# Designing a Minibinder for PBS Lyase, Swap by Swap

The target is PBS lyase from Methanoculleus, possibly a single domain of the full protein.

Target sequence: MPTIDEIDTMRDARDVDGLIRALADPDEFVRSQAALSLGTLADPRAEEPLARVKSEDPSASVREAAATAHRWVVGRLREIEATR

Starting minibinder sequence: MTDEELIKEAKLLLLMIRNMLSKASSSDDPEAKKLRDSIKEEINNDDGTPKERFDFAEGILEEISKDSGDDPEKKEMIKEFKEIVKVYKKLAQ

In silico complex, binder last:
């Protein structure tokens, strides 16, 4: 599917802003892919957008993907704080 | 659940597994790339039944489980994904 390749490209380029914008895509599968890619990068900028999508997205599948991704980001933030 | 809904859930699960493989592994790891490509092919496969798709996901998870368990977060995610497969396979029968 084209959306997998596009999201993979953004993830590989670490385009966090592009992935955050994709969280608002009308296609729920694109939103899920974007959420999971943000979780993979674990950039702190993704925490609030993922928390919002986890609670507010109309799609149960997207909310599930965002919850998983948000847990990955929060876990990484806790590791960083523990080394400070 | 309808077959359409089950297929959608299977594709989401496969995407989650694929992204987990990217999180812990370099994209240059040939074994991880082989698994990610196999998952991409399965997501794009229009001919499978819901049960066949969850069987494929189960096989992938078993392969990943054979890795050394040095990453407790990855091991917990694999366990969660296996439970999801178990639930959906019952629904897909």
């Amino acid at each position: 599917m084209p959306t997998i390749d596009e999201i993979d490209t953004m993830r590989d380029a670490r385009d966090v802003d592009g992935l955050i914008r994709a969280l608002a895509d009308p296609d729920e599968f694109v939103r899920s892919q974007a959420a999971l890619s943000l979780g993979t990068l674990a950039d702190p900028r993704a925490e609030e957008p993922l928390a919002r999508v986890k609670s507010e997205d109309p799609s149960a599948s997207v909310r599930e993907a965002a919850a998983t991704a948000h847990r990955w980001v929060v876990g990484r933030l806790r590791e960083i704080e523990a080394t400070r | 659940m309808t077959d359409e809904e089950l297929i959608k859930e299977a594709k989401l699960l496969l995407l989650m597994i694929r992204n987990m493989l990217s999180k812990a592994s370099s994209s240059d790891d040939p074994e991880a790339k082989k698994l990610r490509d196999s998952i991409k092919e399965e997501i794009n496969n229009d001919d499978g039944t819901p049960k066949e798709r969850f069987d494929f996901a189960e096989g992938i998870l078993e392969e990943i489980s054979k890795d050394s368990g040095d990453d407790p977060e990855k091991k917990e995610m694999i366990k969660e994904f296996k439970e999801i497969v178990k639930v959906y396979k019952k629904l897909a029968q």

Every structure, contact and ranking described here was computed, not measured at the bench, so each statement about binding is a prediction.

1. The first candidate carried K8R, a swap in helix 1 of the binder. Its predicted affinity decreased, and the parent sequence stayed as it was. In the parent, the binder's K8 formed a salt bridge with the target's E28. The variant could not be placed on the target with confidence, so any contacts of R8 are unknown. Arginine is also positively charged, so loss of charge cannot be the explanation; its larger head group may simply have suited the spot less well.

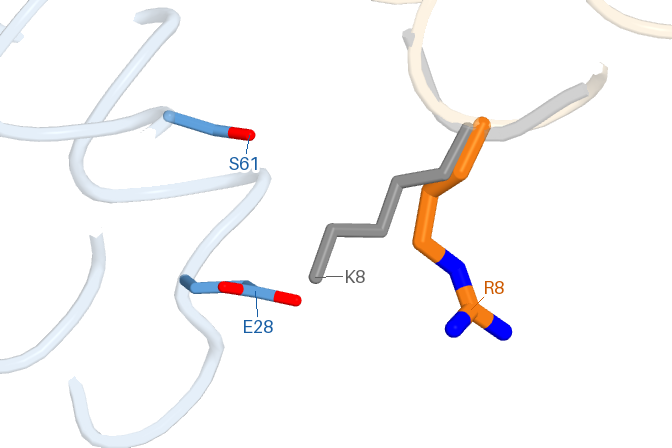
Close-up of K8R, laid onto the parent's pose, with the old side chain in gray, the new one in orange and target residues E28 and S61 in blue. Dashes in these pictures mark polar contacts in a single prediction; the description keeps to bonds found in a majority of the models.

2. K40M came next, a swap in the binder's helix 2. Predicted affinity decreased, so the parent sequence was kept. K40 had made a salt bridge with the target's D5. Methionine carries no charge and cannot form that pair, which probably contributed to the drop. The model gave no reliable placement for this variant, so what M40 might touch instead cannot be said.

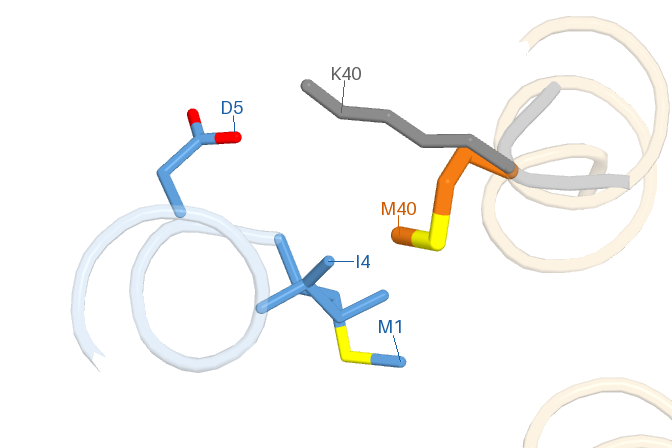
Close-up of K40M, laid onto the parent's pose, with target residues M1, I4 and D5.

3. The next candidate tested I43V, also in helix 2. It showed a decrease in predicted affinity and left the parent sequence unchanged. I43 had rested against the target's I4 and F29, a small greasy patch. Valine is just as nonpolar but slightly smaller, so it may have covered that patch less fully. The predicted pose was too uncertain to check this directly.

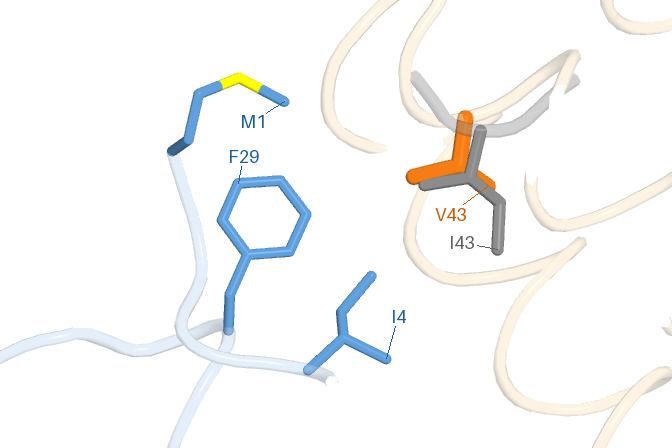
Close-up of I43V, with target residues M1, I4 and F29.

4. Here two swaps were made together, K23V + I43M, one in helix 1 and one in helix 2. Predicted affinity decreased, and neither swap was carried forward. In the parent, K23 lay against the target's T40, while I43 covered I4 and F29. The pose of the double variant was unreliable, so the new contacts are unknown. Methionine is longer and more flexible than isoleucine, which may have suited the I4 and F29 patch less well, but the pair does not show which swap did the harm.

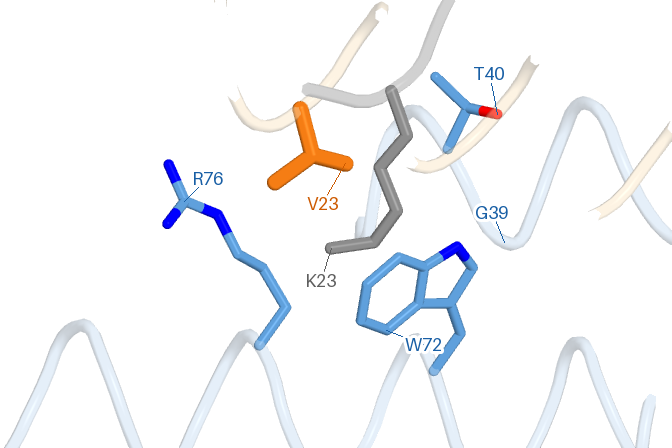
Close-up of K23V, with target residues G39, T40, W72 and R76.

5. L12A changed a residue in the middle of the binder's helix 1. Predicted affinity decreased sharply, and the parent sequence remained in place. L12 had packed against the target's S61. Alanine keeps only a stub of the leucine side chain, so the likely cost was lost nonpolar surface. No trustworthy pose was obtained, and the contacts of A12 therefore remain unseen.

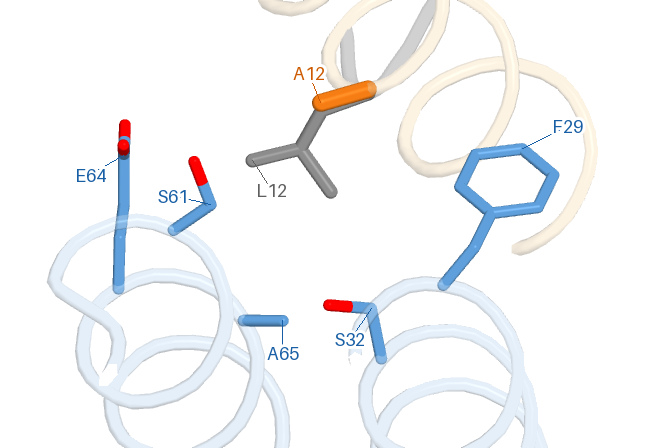
Close-up of L12A, laid onto the parent's pose, with target residues F29, S32, S61, E64 and A65.

6. The candidate L12M + I84Y paired a swap in helix 1 with one in helix 4. Its predicted affinity decreased, and the parent sequence was retained. L12 had touched S61 on the target, whereas I84 had no steady contact with the target at all. Methionine is nonpolar but more flexible than leucine, which may have made it a poorer fit. With an uncertain pose and two changes at once, the loss cannot be assigned to either position.

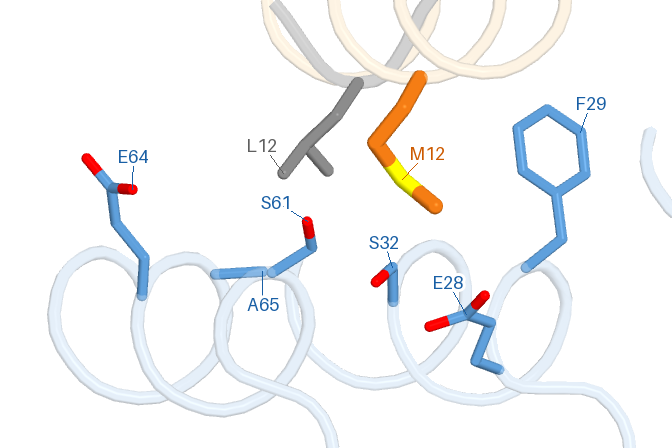
Close-up of L12M, with target residues E28, F29, S32, S61, E64 and A65.

7. L15W put a large aromatic side chain into helix 1. Predicted affinity decreased, leaving the parent sequence as before. L15 had sat among the target's F29, Q33 and L36. Tryptophan is nonpolar enough for such company but much bulkier than leucine, so crowding is a reasonable guess. The model did not settle on a dependable placement, and the guess cannot be tested against contacts.

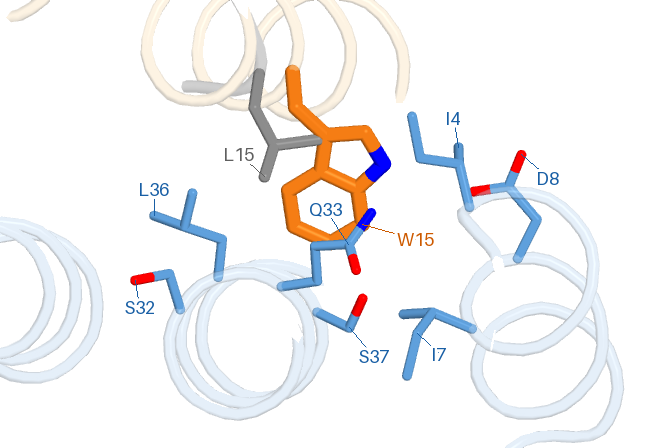
Close-up of L15W, with target residues I4, I7, D8, S32, Q33, L36 and S37.

8. This candidate combined L12I + S22I, both in helix 1. Predicted affinity increased, and the double variant became the new parent sequence. I12 kept the contact with the target's S61 and added F29. At position 22, serine had only grazed R11 and T40, while isoleucine packed against both. Elsewhere, the binder's K11 gained contact with F29 and M20 with W72, while the salt bridge from E80 to R71 was lost. Added nonpolar surface probably helped, though the shares of the two swaps cannot be separated.

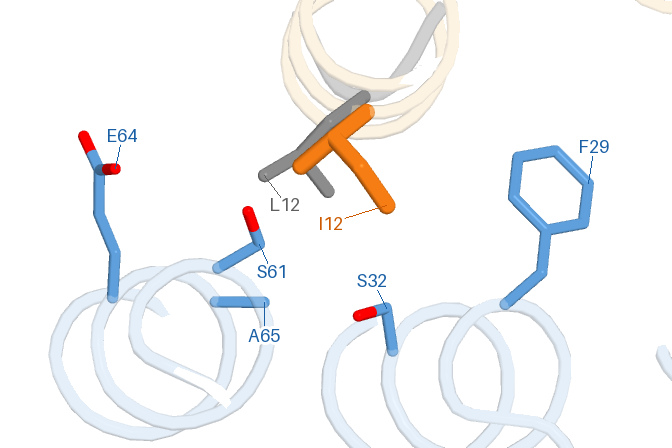
Close-up of L12I, with target residues F29, S32, S61, E64 and A65.

9. K11Y replaced a charged residue of helix 1 with an aromatic one. Predicted affinity decreased, so K11 stayed in the parent sequence. Both side chains packed against the target's F29, so the direct contact survived. L15 gained contact with L36, and N19 gained an H-bond to T40, but I12 lost its hold on F29. The bulky ring may have displaced I12 there; the contacts suggest this without proving it.

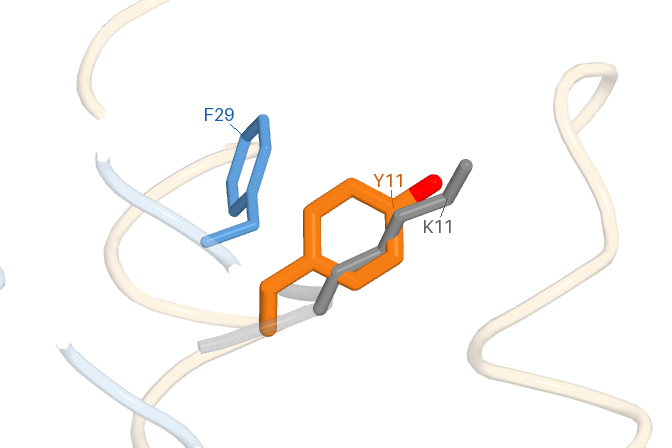
Close-up of K11Y, with target residue F29.

10. With K8N, position 8 was changed to a smaller, uncharged polar residue. Predicted affinity stayed about the same, and the parent sequence kept its lysine. K8 had packed against the target's E28 and formed a salt bridge with it. N8 instead made H-bonds to E28 and S61. The E80 to R71 salt bridge also returned, while M20 lost its contact with W72. Polar bonding by asparagine plausibly made up for the lost charge pair.

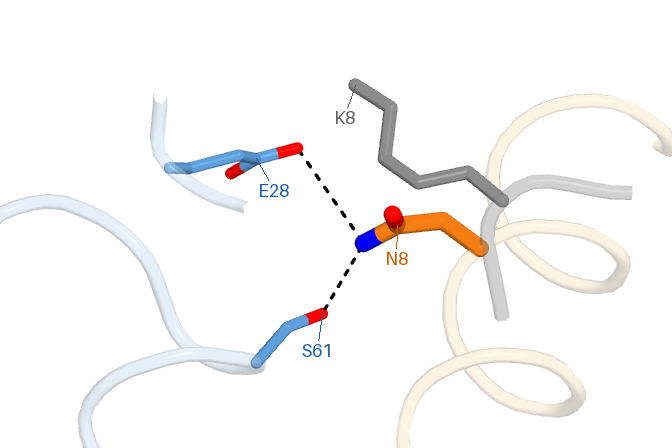
Close-up of K8N, with target residues E28 and S61.

11. I22H altered one of the isoleucines carried in the parent's helix 1. Predicted affinity decreased, and I22 was kept. The isoleucine had packed against the target's R11 and T40; histidine held on to R11 only. N19 picked up an H-bond to T40, which evidently did not compensate. Histidine is more polar than isoleucine, so it was probably less suited to a contact built on packing.

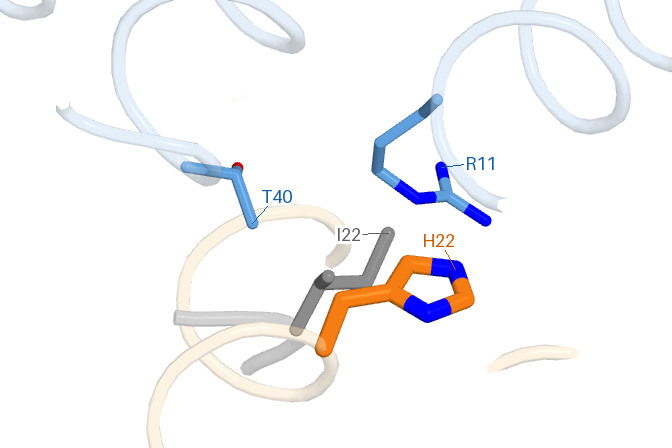
Close-up of I22H, with target residues R11 and T40.

12. K11A trimmed position 11 in helix 1 down to a small nonpolar residue. Predicted affinity stayed about the same, and the parent sequence was not changed. K11 and A11 both packed against the target's F29, and the variant regained the salt bridge between the binder's E80 and the target's R71. The positive charge at position 11 therefore seems dispensable, which fits with its contact being one of packing, not charge pairing.

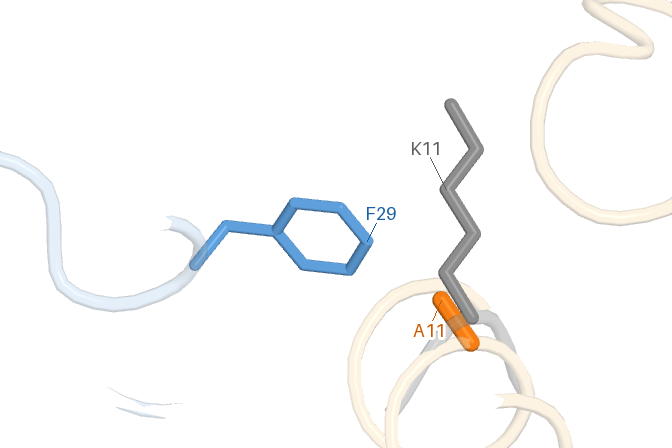
Close-up of K11A, with target residue F29.

13. A24F introduced an aromatic residue near the end of helix 1. Predicted affinity increased, and F24 was carried into the new parent sequence. A24 had no steady contact with the target, and F24 only skimmed W72. Meanwhile E73 in helix 4 gained an H-bond to W72, but I12 lost F29, and M16 lost both L36 and E64. An aromatic side chain is a natural neighbor for tryptophan, yet these contacts do not clearly account for the gain.

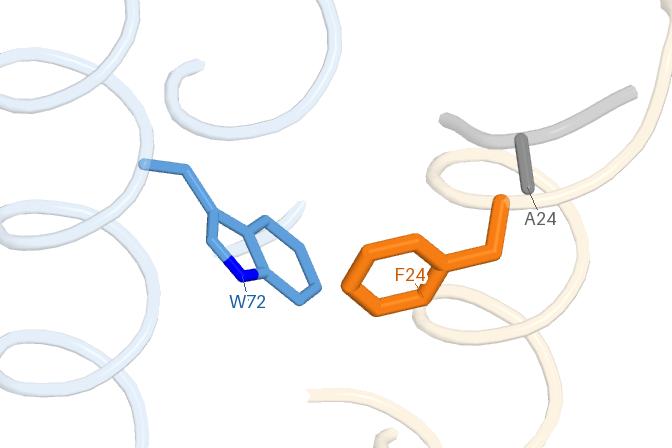
Close-up of A24F, with target residue W72.

14. M20G removed a whole side chain from helix 1. Predicted affinity stayed about the same, and M20 remained in the parent sequence. Before and after the swap, position 20 made only slight contact with the target's W72. I12 regained F29 and M16 regained L36, while the H-bond from E73 to W72 disappeared and E9 came near E64, a like charge. Little direct contact was at stake, which may be why the result hardly moved.

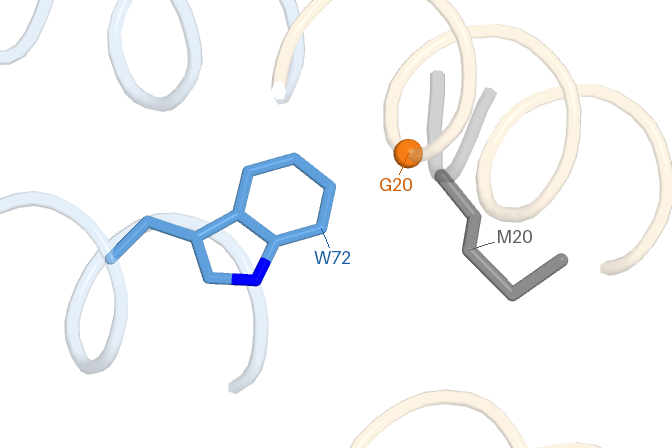
Close-up of M20G, with target residue W72.

15. N44K placed a positive charge in helix 2. Predicted affinity increased, and K44 joined the parent sequence. N44 had made only a passing contact with the target's I4; K44 packed against I4 and formed a salt bridge with D5. M16 also regained L36, although E9 now lay near E28, another like charge. Pairing a lysine with an acidic residue is the most likely source of the gain.

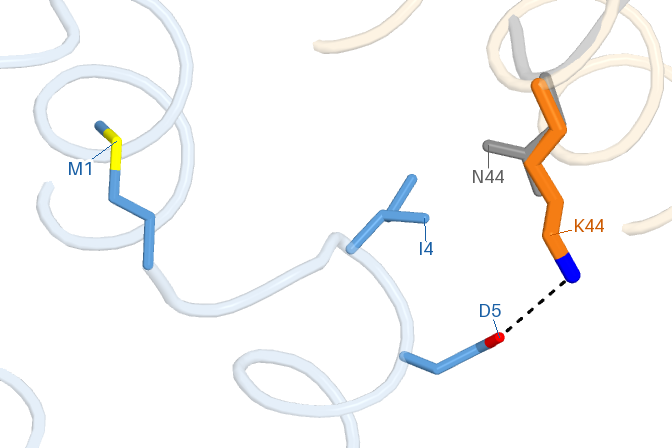
Close-up of N44K, with target residues M1, I4 and D5.

16. M20G was tried again, now in the parent sequence containing K44. This time predicted affinity decreased, and M20 was kept. Position 20 still had only a faint contact with the target's W72 in both versions. The differences lay elsewhere: I12 lost E28 and L15 lost S32, while E80 regained its salt bridge with R71 and E9 moved clear of E28. Those lost contacts may matter, but nothing here explains why the same swap was nearly neutral before.

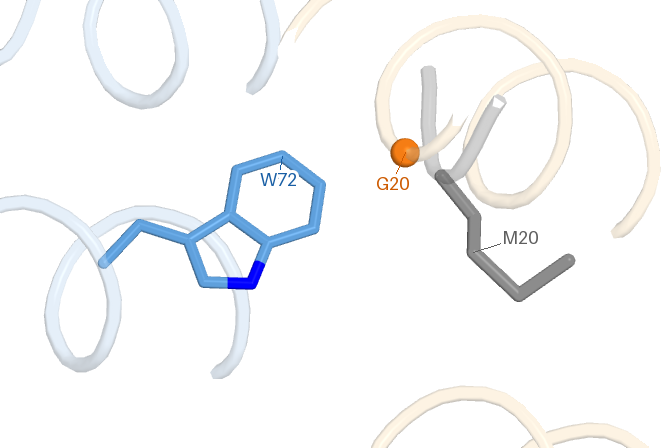
Close-up of M20G in the parent containing K44, with target residue W72.

17. L15M revisited the center of helix 1. Predicted affinity decreased, and L15 stayed in the parent sequence. L15 had packed against the target's F29, S32, Q33 and L36; M15 kept only F29 and Q33. M16 also lost L36, I12 lost E28, and K8 gained F29. Methionine is nonpolar too, so polarity was not the issue; its more flexible chain may have filled the space less well.

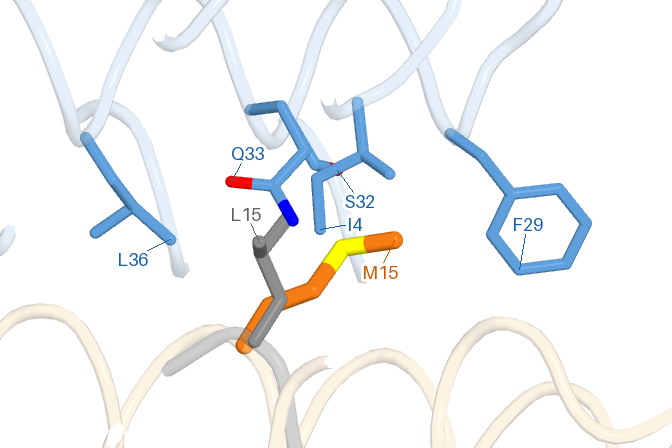
Close-up of L15M, with target residues I4, F29, S32, Q33 and L36.

The overall best is the parent sequence that carries L12I + S22I + A24F + N44K. Its predicted affinity is far higher than that of the starting design, and the model places it on the target with confidence.

Final minibinder sequence: MTDEELIKEAKILLLMIRNMLIKFSSSDDPEAKKLRDSIKEEIKNDDGTPKERFDFAEGILEEISKDSGDDPEKKEMIKEFKEIVKVYKKLAQ

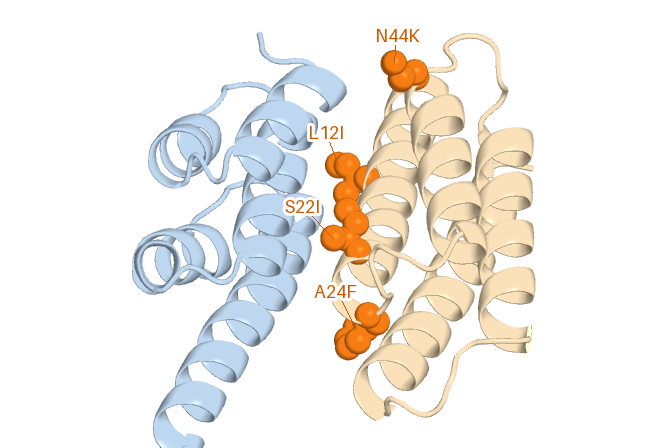
The whole final complex, with the target in pale blue, the binder in pale orange and the side chains that differ from the start as orange spheres.

**What this target wants from a binder**

The predictions favor a binder whose helix 1 supplies a nonpolar face and whose helix 2 supplies positive charge. In helix 1, positions 12 and 15 carry the center, meeting the target's F29, S61 and L36. Position 15 favored leucine over tryptophan or methionine. Position 12 needs real nonpolar bulk: alanine was much worse, while isoleucine did well, though only alongside S22I. At position 22, isoleucine was favored over histidine near T40.

In helix 2, lysines at 40 and 44 suit the acidic D5, and I43 covers I4 and F29. Valine was worse at 43, and methionine was worse too, though it was tested only together with K23V.

Position 8 faces E28 and accepts lysine or asparagine, but arginine was worse in the starting design. Position 11 tolerates alanine as well as lysine, but not tyrosine. Near W72, phenylalanine at 24 was favored for reasons the contacts leave open, and glycine at 20 ranged from neutral to harmful depending on the parent.

The predictions advise against trimming the nonpolar center, forcing bulky rings into positions 11 and 15, and giving up the lysine that faces D5. New acidic side chains near E28 or E64 would also be a doubtful choice on charge grounds, although no swap tested that directly.